How does a nanobody hold on to a surface where acidic side chains lie among aromatic and aliphatic ones? Burying the nonpolar groups is favorable, but any charged or polar group that loses its water needs a new partner. This is the problem posed by the strands and loops of a DUF3168 domain-containing protein from Cytobacillus.

Target sequence: MTTLFNAHHLLLSQLVEDEQLSSLVRGVFDYVPEETEFPCVVLSEVVASPQRTKTNKGVQVEFSIEVWNVKTGKSEILNILDCIEALLETKQIAEDAFFISQEINSIEVLRDEETDYYQGKIKLKILMDMEEI

Starting nanobody: QVQLQESGGGLVQAGGSLRLSCAASGNNFRSPFMGWYRQAPGKEREFVAAIVGNSDIKYADSVKGRFTISRDNAKNTVYLQMNSLKPEDTAVYYCASSMKEYWGQGTQVTVSS

All structures and outcomes here come from computer modelling, and none has been tested experimentally. Numbering runs sequentially along each chain, with no antibody scheme. Each candidate changes the binder and is compared with the parent sequence, the best design up to that point.

Is changing Phe29 to Ser and Glu101 to Gln bad news for predicted binding? Phe29, in CDR1, grazes target Ser44 and Glu45, while Glu101, in CDR3, forms a salt bridge with target Lys121 but sits near the like-charged Glu45. No, the prediction is neutral, and the parent stays. Ser29 has no lasting contact, and Gln101 hydrogen-bonds to Lys121. Relief from repulsion may offset the lost salt bridge.

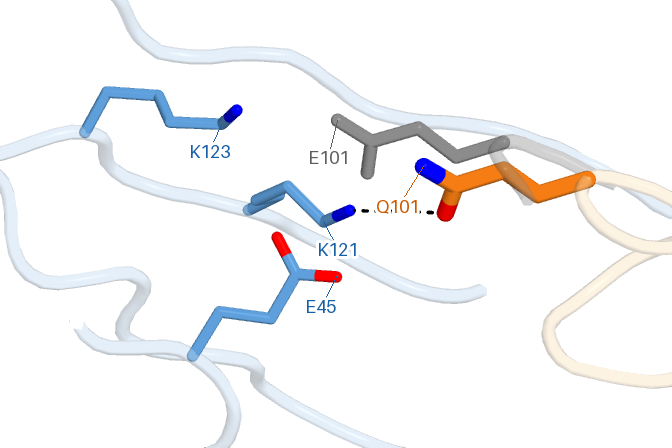
Glu101 to Gln, with the old side chain gray, the new one orange, and target Glu45, Lys121 and Lys123 blue. Throughout, dashed lines are the polar contacts of just the one model drawn; only those that persist from model to model count as bonds in the text.

True or false: Met99 to Glu costs predicted binding. This CDR3 methionine rests against target Trp68, Leu110, Asp112 and Gln119. True, the predicted loss is large. The model cannot place the binder reliably, so no new contacts can be described. A carboxylate is probably costly to bury beside nonpolar groups and an aspartate.

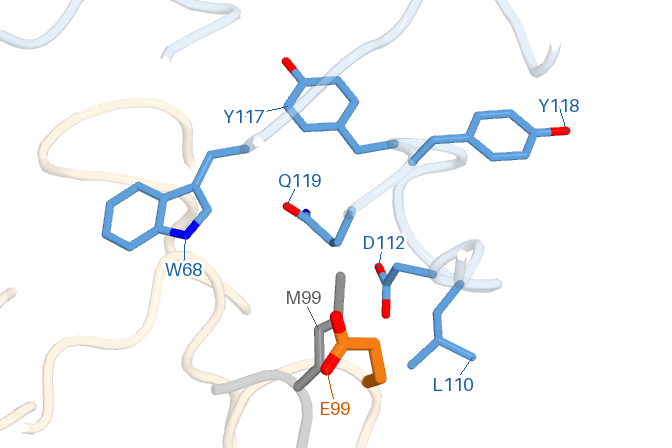
Met99 to Glu, near target Trp68, Leu110, Asp112 and Gln119.

Does changing Pro32 to Phe and Asn54 to Gly weaken the modelled binder? Pro32, in CDR1, touches target Val32, Val42 and Trp68, and Asn54, in CDR2, hydrogen-bonds to the backbone of target Pro33 and Glu34. No, it is predicted to be stronger, and both changes enter the parent sequence. Phe32 additionally reaches target Thr36 and Cys40, while the Gly54 backbone bonds to Pro33 and Thr36. The ring may fill a nonpolar hollow and the glycine may let CDR2 settle closer, but their contributions cannot be separated.

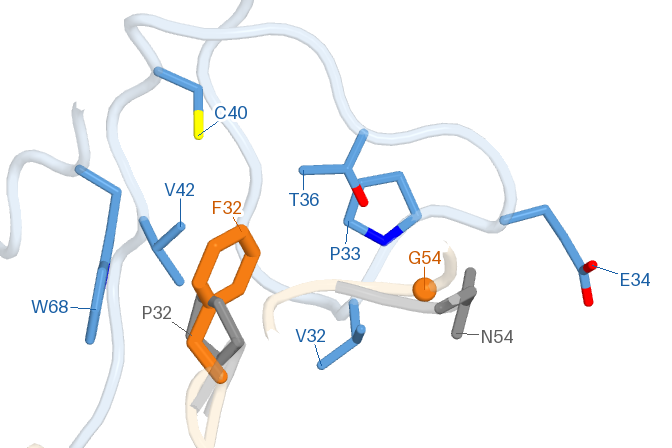
Pro32 to Phe and Asn54 to Gly, with target Val32, Pro33, Thr36, Cys40, Val42 and Trp68.

Is Phe33 to Trp bad news in the model? This CDR1 ring lies against target Trp68 and Tyr117. No, predicted binding holds level, and Phe stays. Tryptophan meets the same partners, so its extra area seems to add little.

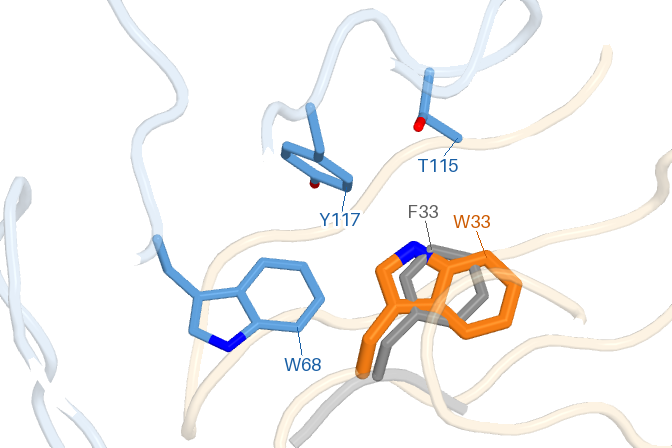
Phe33 to Trp, beside target Trp68 and Tyr117.

True or false: Asn28 to Arg loses predicted binding. Asn28, in CDR1, only brushes target Ser44. False, binding is expected to be retained, with no gain to carry forward. Arginine finds no consistent partner, and a positive charge probably does little without one.

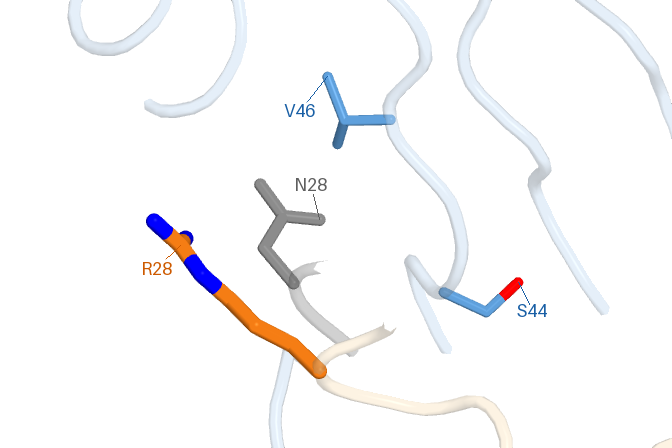
Asn28 to Arg, near target Ser44 and Val46.

Do Asn28 to Ser and Gly53 to Asp make a weaker binder in the prediction? Asn28 skims target Ser44, and Gly53, in CDR2, skims target Val32, Pro33 and Thr36. Yes, predicted binding is weaker. Neither new residue keeps a contact, the binder sits differently, and Gly54 loses its backbone bond to target Pro33. Position 53 may lack room for a side chain, though it is not changed alone.

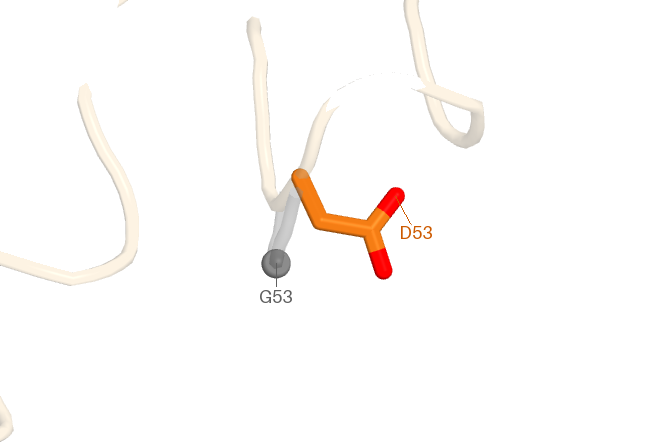
Gly53 to Asp, with the old binder laid onto the new pose and no target residue near enough to draw.

Are Val52 to Pro and Glu101 to Asp bad news for computed binding? Val52, in CDR2, nestles against target Phe38, Trp68 and Tyr117, and Glu101 pairs with target Lys121. Yes, predicted binding suffers. Asp101 keeps the salt bridge, but Pro52 retains only Tyr117. Lost aromatic contact makes proline the likelier cause.

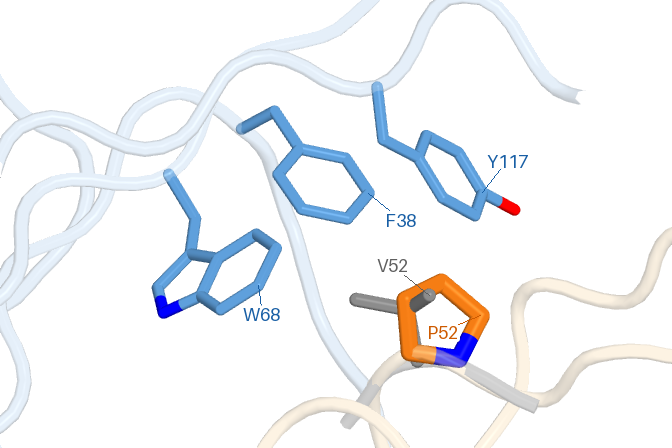
Val52 to Pro, with target Phe38, Trp68 and Tyr117.

True or false: Lys100 to Glu sacrifices predicted binding. This CDR3 lysine forms salt bridges with target Asp112 and Glu114. True, binding is expected to fall. The bridges vanish and Glu100 sits near Asp112, presumably turning attraction into repulsion.

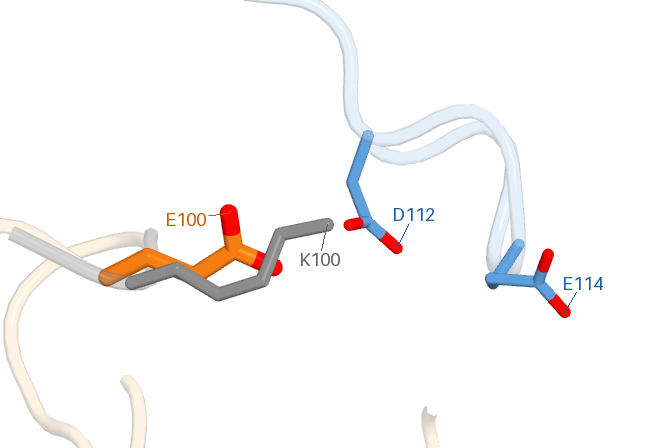
Lys100 to Glu, facing target Asp112 and Glu114.

Does Phe29 to His weaken predicted binding? In the current parent, Phe29 leans on target Glu45. No, the prediction is essentially unchanged, and Phe remains. Histidine keeps that contact and adds a hydrogen bond to Glu45, which may merely replace bonds to water.

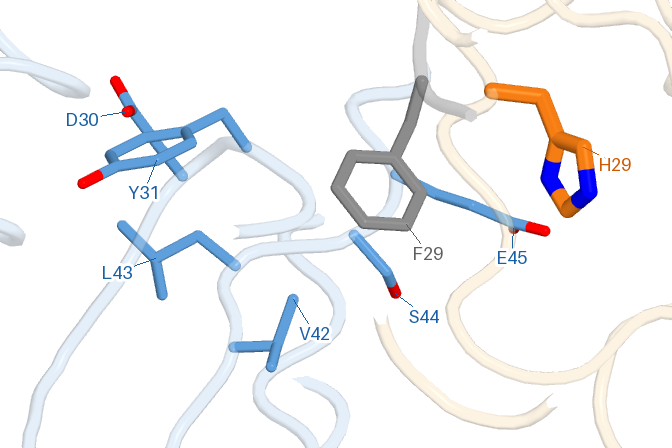
Phe29 to His, near target Ser44 and Glu45.

Is changing Asn28 to Thr and Ser31 to Gly bad news in the model? These CDR1 residues lightly touch target Ser44 and Val32, respectively. No, the predicted effect is neutral, and neither is adopted. Both lose their faint contacts, while binder Phe29 gains target Asp30, Tyr31 and Val32. The original side chains apparently contribute little.

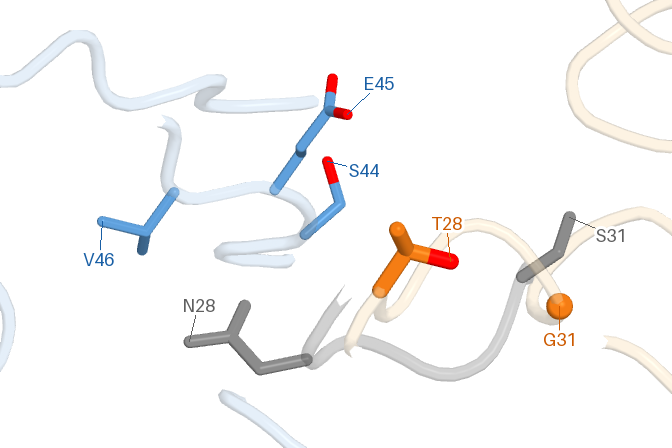
Asn28 to Thr and Ser31 to Gly, with target Ser44, Glu45 and Val46.

True or false: Ala50 to Ile with Ser55 to Val costs modelled binding. In CDR2, Ala50 just reaches target Thr115, and Ser55 hydrogen-bonds with target Thr36. True, a loss is predicted. Ile50 presses on Thr115, but Val55 only grazes target Glu34, Glu35 and Thr36. Losing serine's hydrogen bonds is a plausible cause, though isoleucine may share the blame.

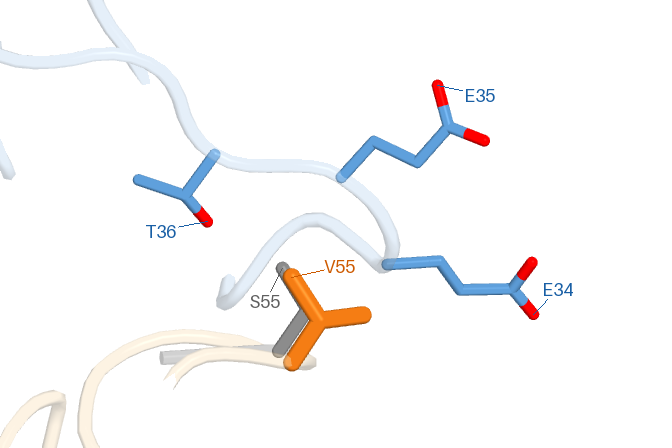
Ser55 to Val, beside target Glu34, Glu35 and Thr36.

Do Phe29 to Pro and Val52 to Ile weaken the computed interaction? Phe29 rests on target Glu45, and Val52 on target Phe38, Trp68 and Tyr117. No, predicted binding is about equal, so the parent stands. Pro29 loses contact, but Ile52 keeps all of valine's partners, suggesting that either branched side chain suits this aromatic patch.

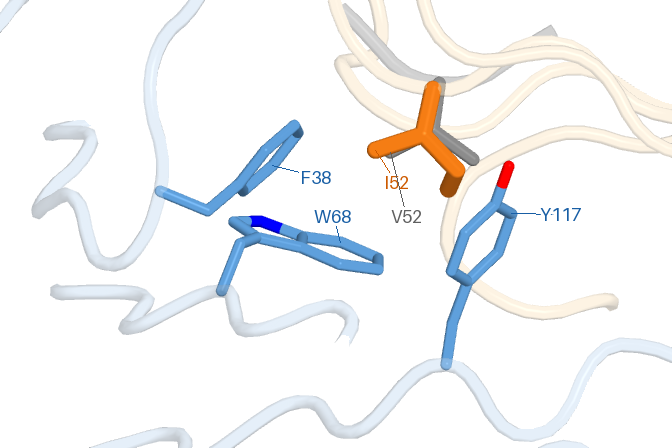
Phe29 to Pro is paired with Val52 to Ile, of which the latter is shown with target Phe38, Trp68 and Tyr117.

Are Ser31 to Arg and Gly53 to Thr bad news for predicted binding? Ser31 brushes target Val32, and Gly53 lies loosely by target Val32, Pro33 and Thr36. Yes, binding is expected to suffer. Arg31 gains a salt bridge to target Glu66 and Thr53 meets target Phe38, but the binder moves, pulling its Phe33 and Val52 off target Trp68. Crowding at position 53 again fits, although arginine could also drive the movement.

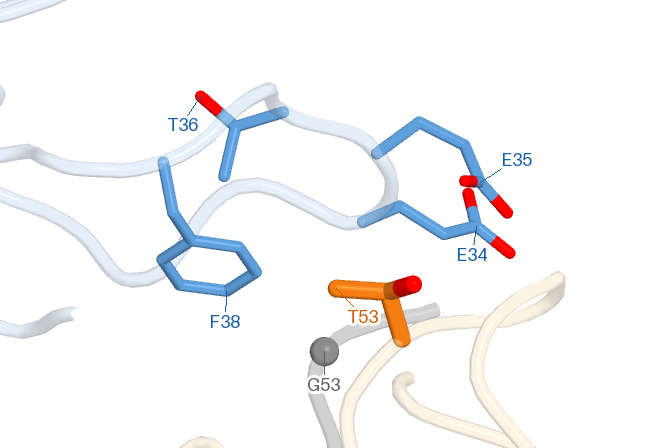
Gly53 to Thr, with the old binder laid onto the new pose, near target Glu34, Glu35, Thr36 and Phe38.

True or false: Met99 to Phe gives up predicted binding. Met99 contacts target Trp68, Leu110, Arg111, Asp112 and Gln119. False, modelled binding is retained, though Met stays. The ring keeps those partners and adds target Tyr117. Given the result with glutamate, nonpolar character seems to matter more here than exact shape.

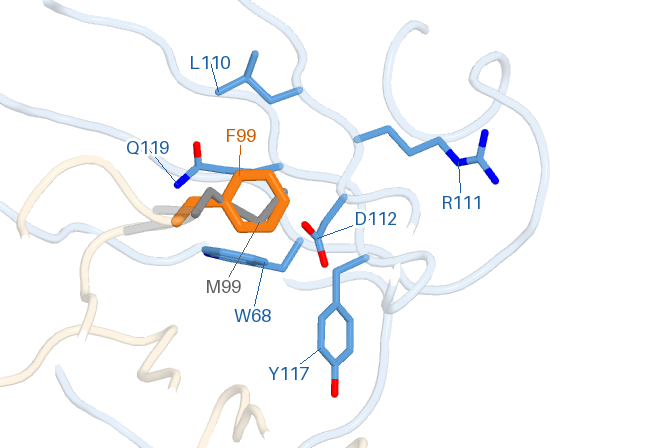
Met99 to Phe, among target Trp68, Leu110, Arg111, Asp112, Tyr117 and Gln119.

Does Asn27 to His make the modelled binder weaker? This CDR1 asparagine has no persistent target contact. No, predicted binding hardly moves, and Asn is kept. Histidine only skims target Val46, probably too lightly to matter.

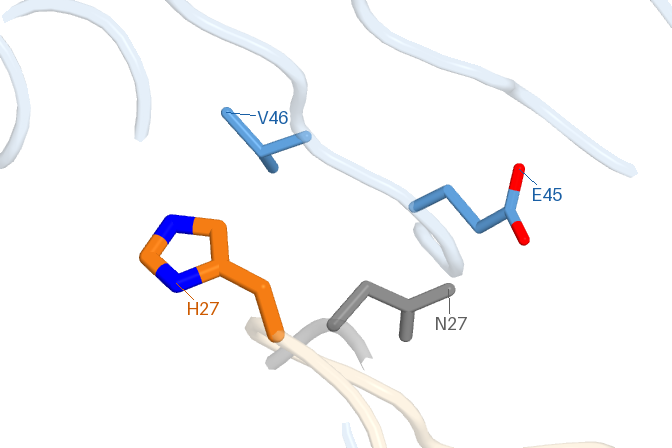
Asn27 to His, near target Glu45 and Val46.

Is Phe29 to Tyr bad news in the prediction? The phenylalanine lies against target Glu45. No, it is good news: predicted binding rises, and Tyr29 joins the parent sequence. Its ring rests on target Ser44, while binder Asn27 and Arg30 gain backbone-to-backbone hydrogen bonds with target Val46 and Ser44. Tyrosine may seat CDR1 along this strand in a way that Phe, Ser, His and Pro do not, though the contacts reveal no role for its hydroxyl.

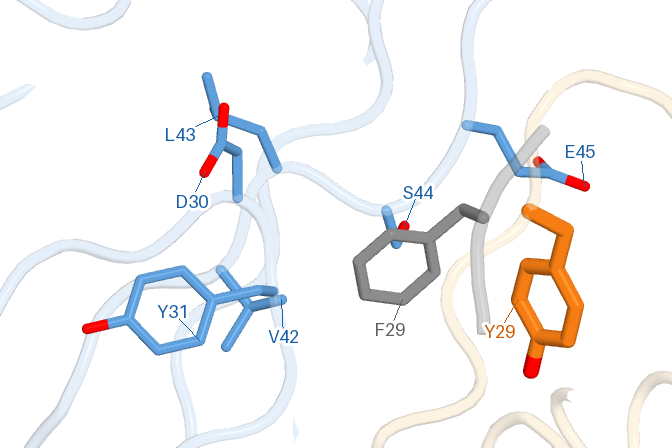
Phe29 to Tyr, beside target Val42, Leu43, Ser44 and Glu45.

True or false: Asp56 to Trp costs predicted binding. This CDR2 aspartate touches target Thr36, Phe38 and Tyr117, hydrogen-bonding to Tyr117 and, through its backbone, to Thr36. True, the predicted loss is large. Trp56 keeps Phe38 and Tyr117, including the hydrogen bond, but loses Thr36, and binder Val52 and Ser55 lose their backbone bonds to Thr36 too. The bulky ring probably pries the loops apart.

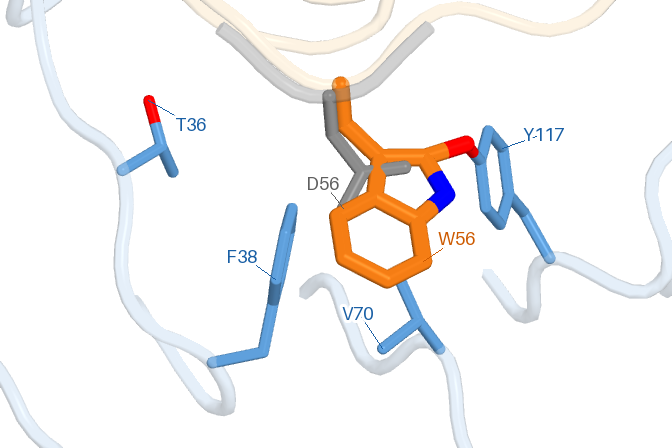
Asp56 to Trp, with target Thr36, Phe38, Val70 and Tyr117.

The best design overall carries Phe29 to Tyr, Pro32 to Phe and Asn54 to Gly. It is predicted to bind far better than the starting nanobody, with moderate confidence in the modelled interface.

Final sequence: QVQLQESGGGLVQAGGSLRLSCAASGNNYRSFFMGWYRQAPGKEREFVAAIVGGSDIKYADSVKGRFTISRDNAKNTVYLQMNSLKPEDTAVYYCASSMKEYWGQGTQVTVSS

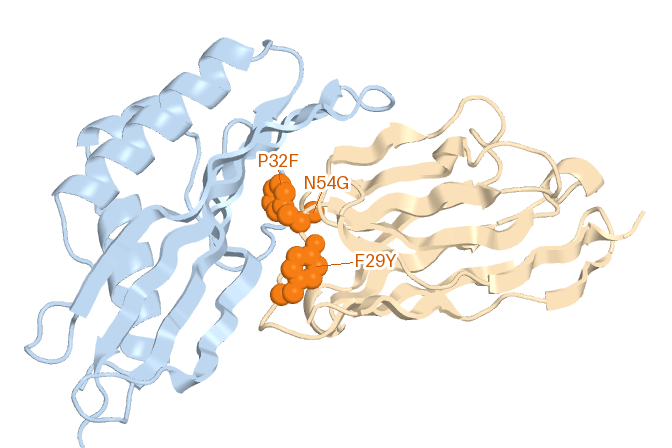
The final complex, with the target pale blue, the binder pale orange, and side chains that differ from the start as orange spheres.

What does this target want from a binder? The predictions favor nonpolar side chains around target Trp68 and Tyr117: Phe at binder position 32, Phe or Trp at 33, Val or Ile at 52, and Met or Phe at 99. They favor a compact CDR2, with Gly53, Gly54, Ser55 and Asp56 hugging the target loop from Pro33 to Thr36. They also favor Tyr29, with CDR1 backbone bonds to target Ser44 and Val46, and Lys100 opposite target Asp112 and Glu114. Binder positions 27 and 28 appear tolerant, and 101 accepts Glu or Gln facing target Lys121. The predictions argue against acids at 99 or 100 and a bulky ring at 56. Less certainly, because these come from paired changes, they argue against proline at 52, side chains at 53 and valine at 55.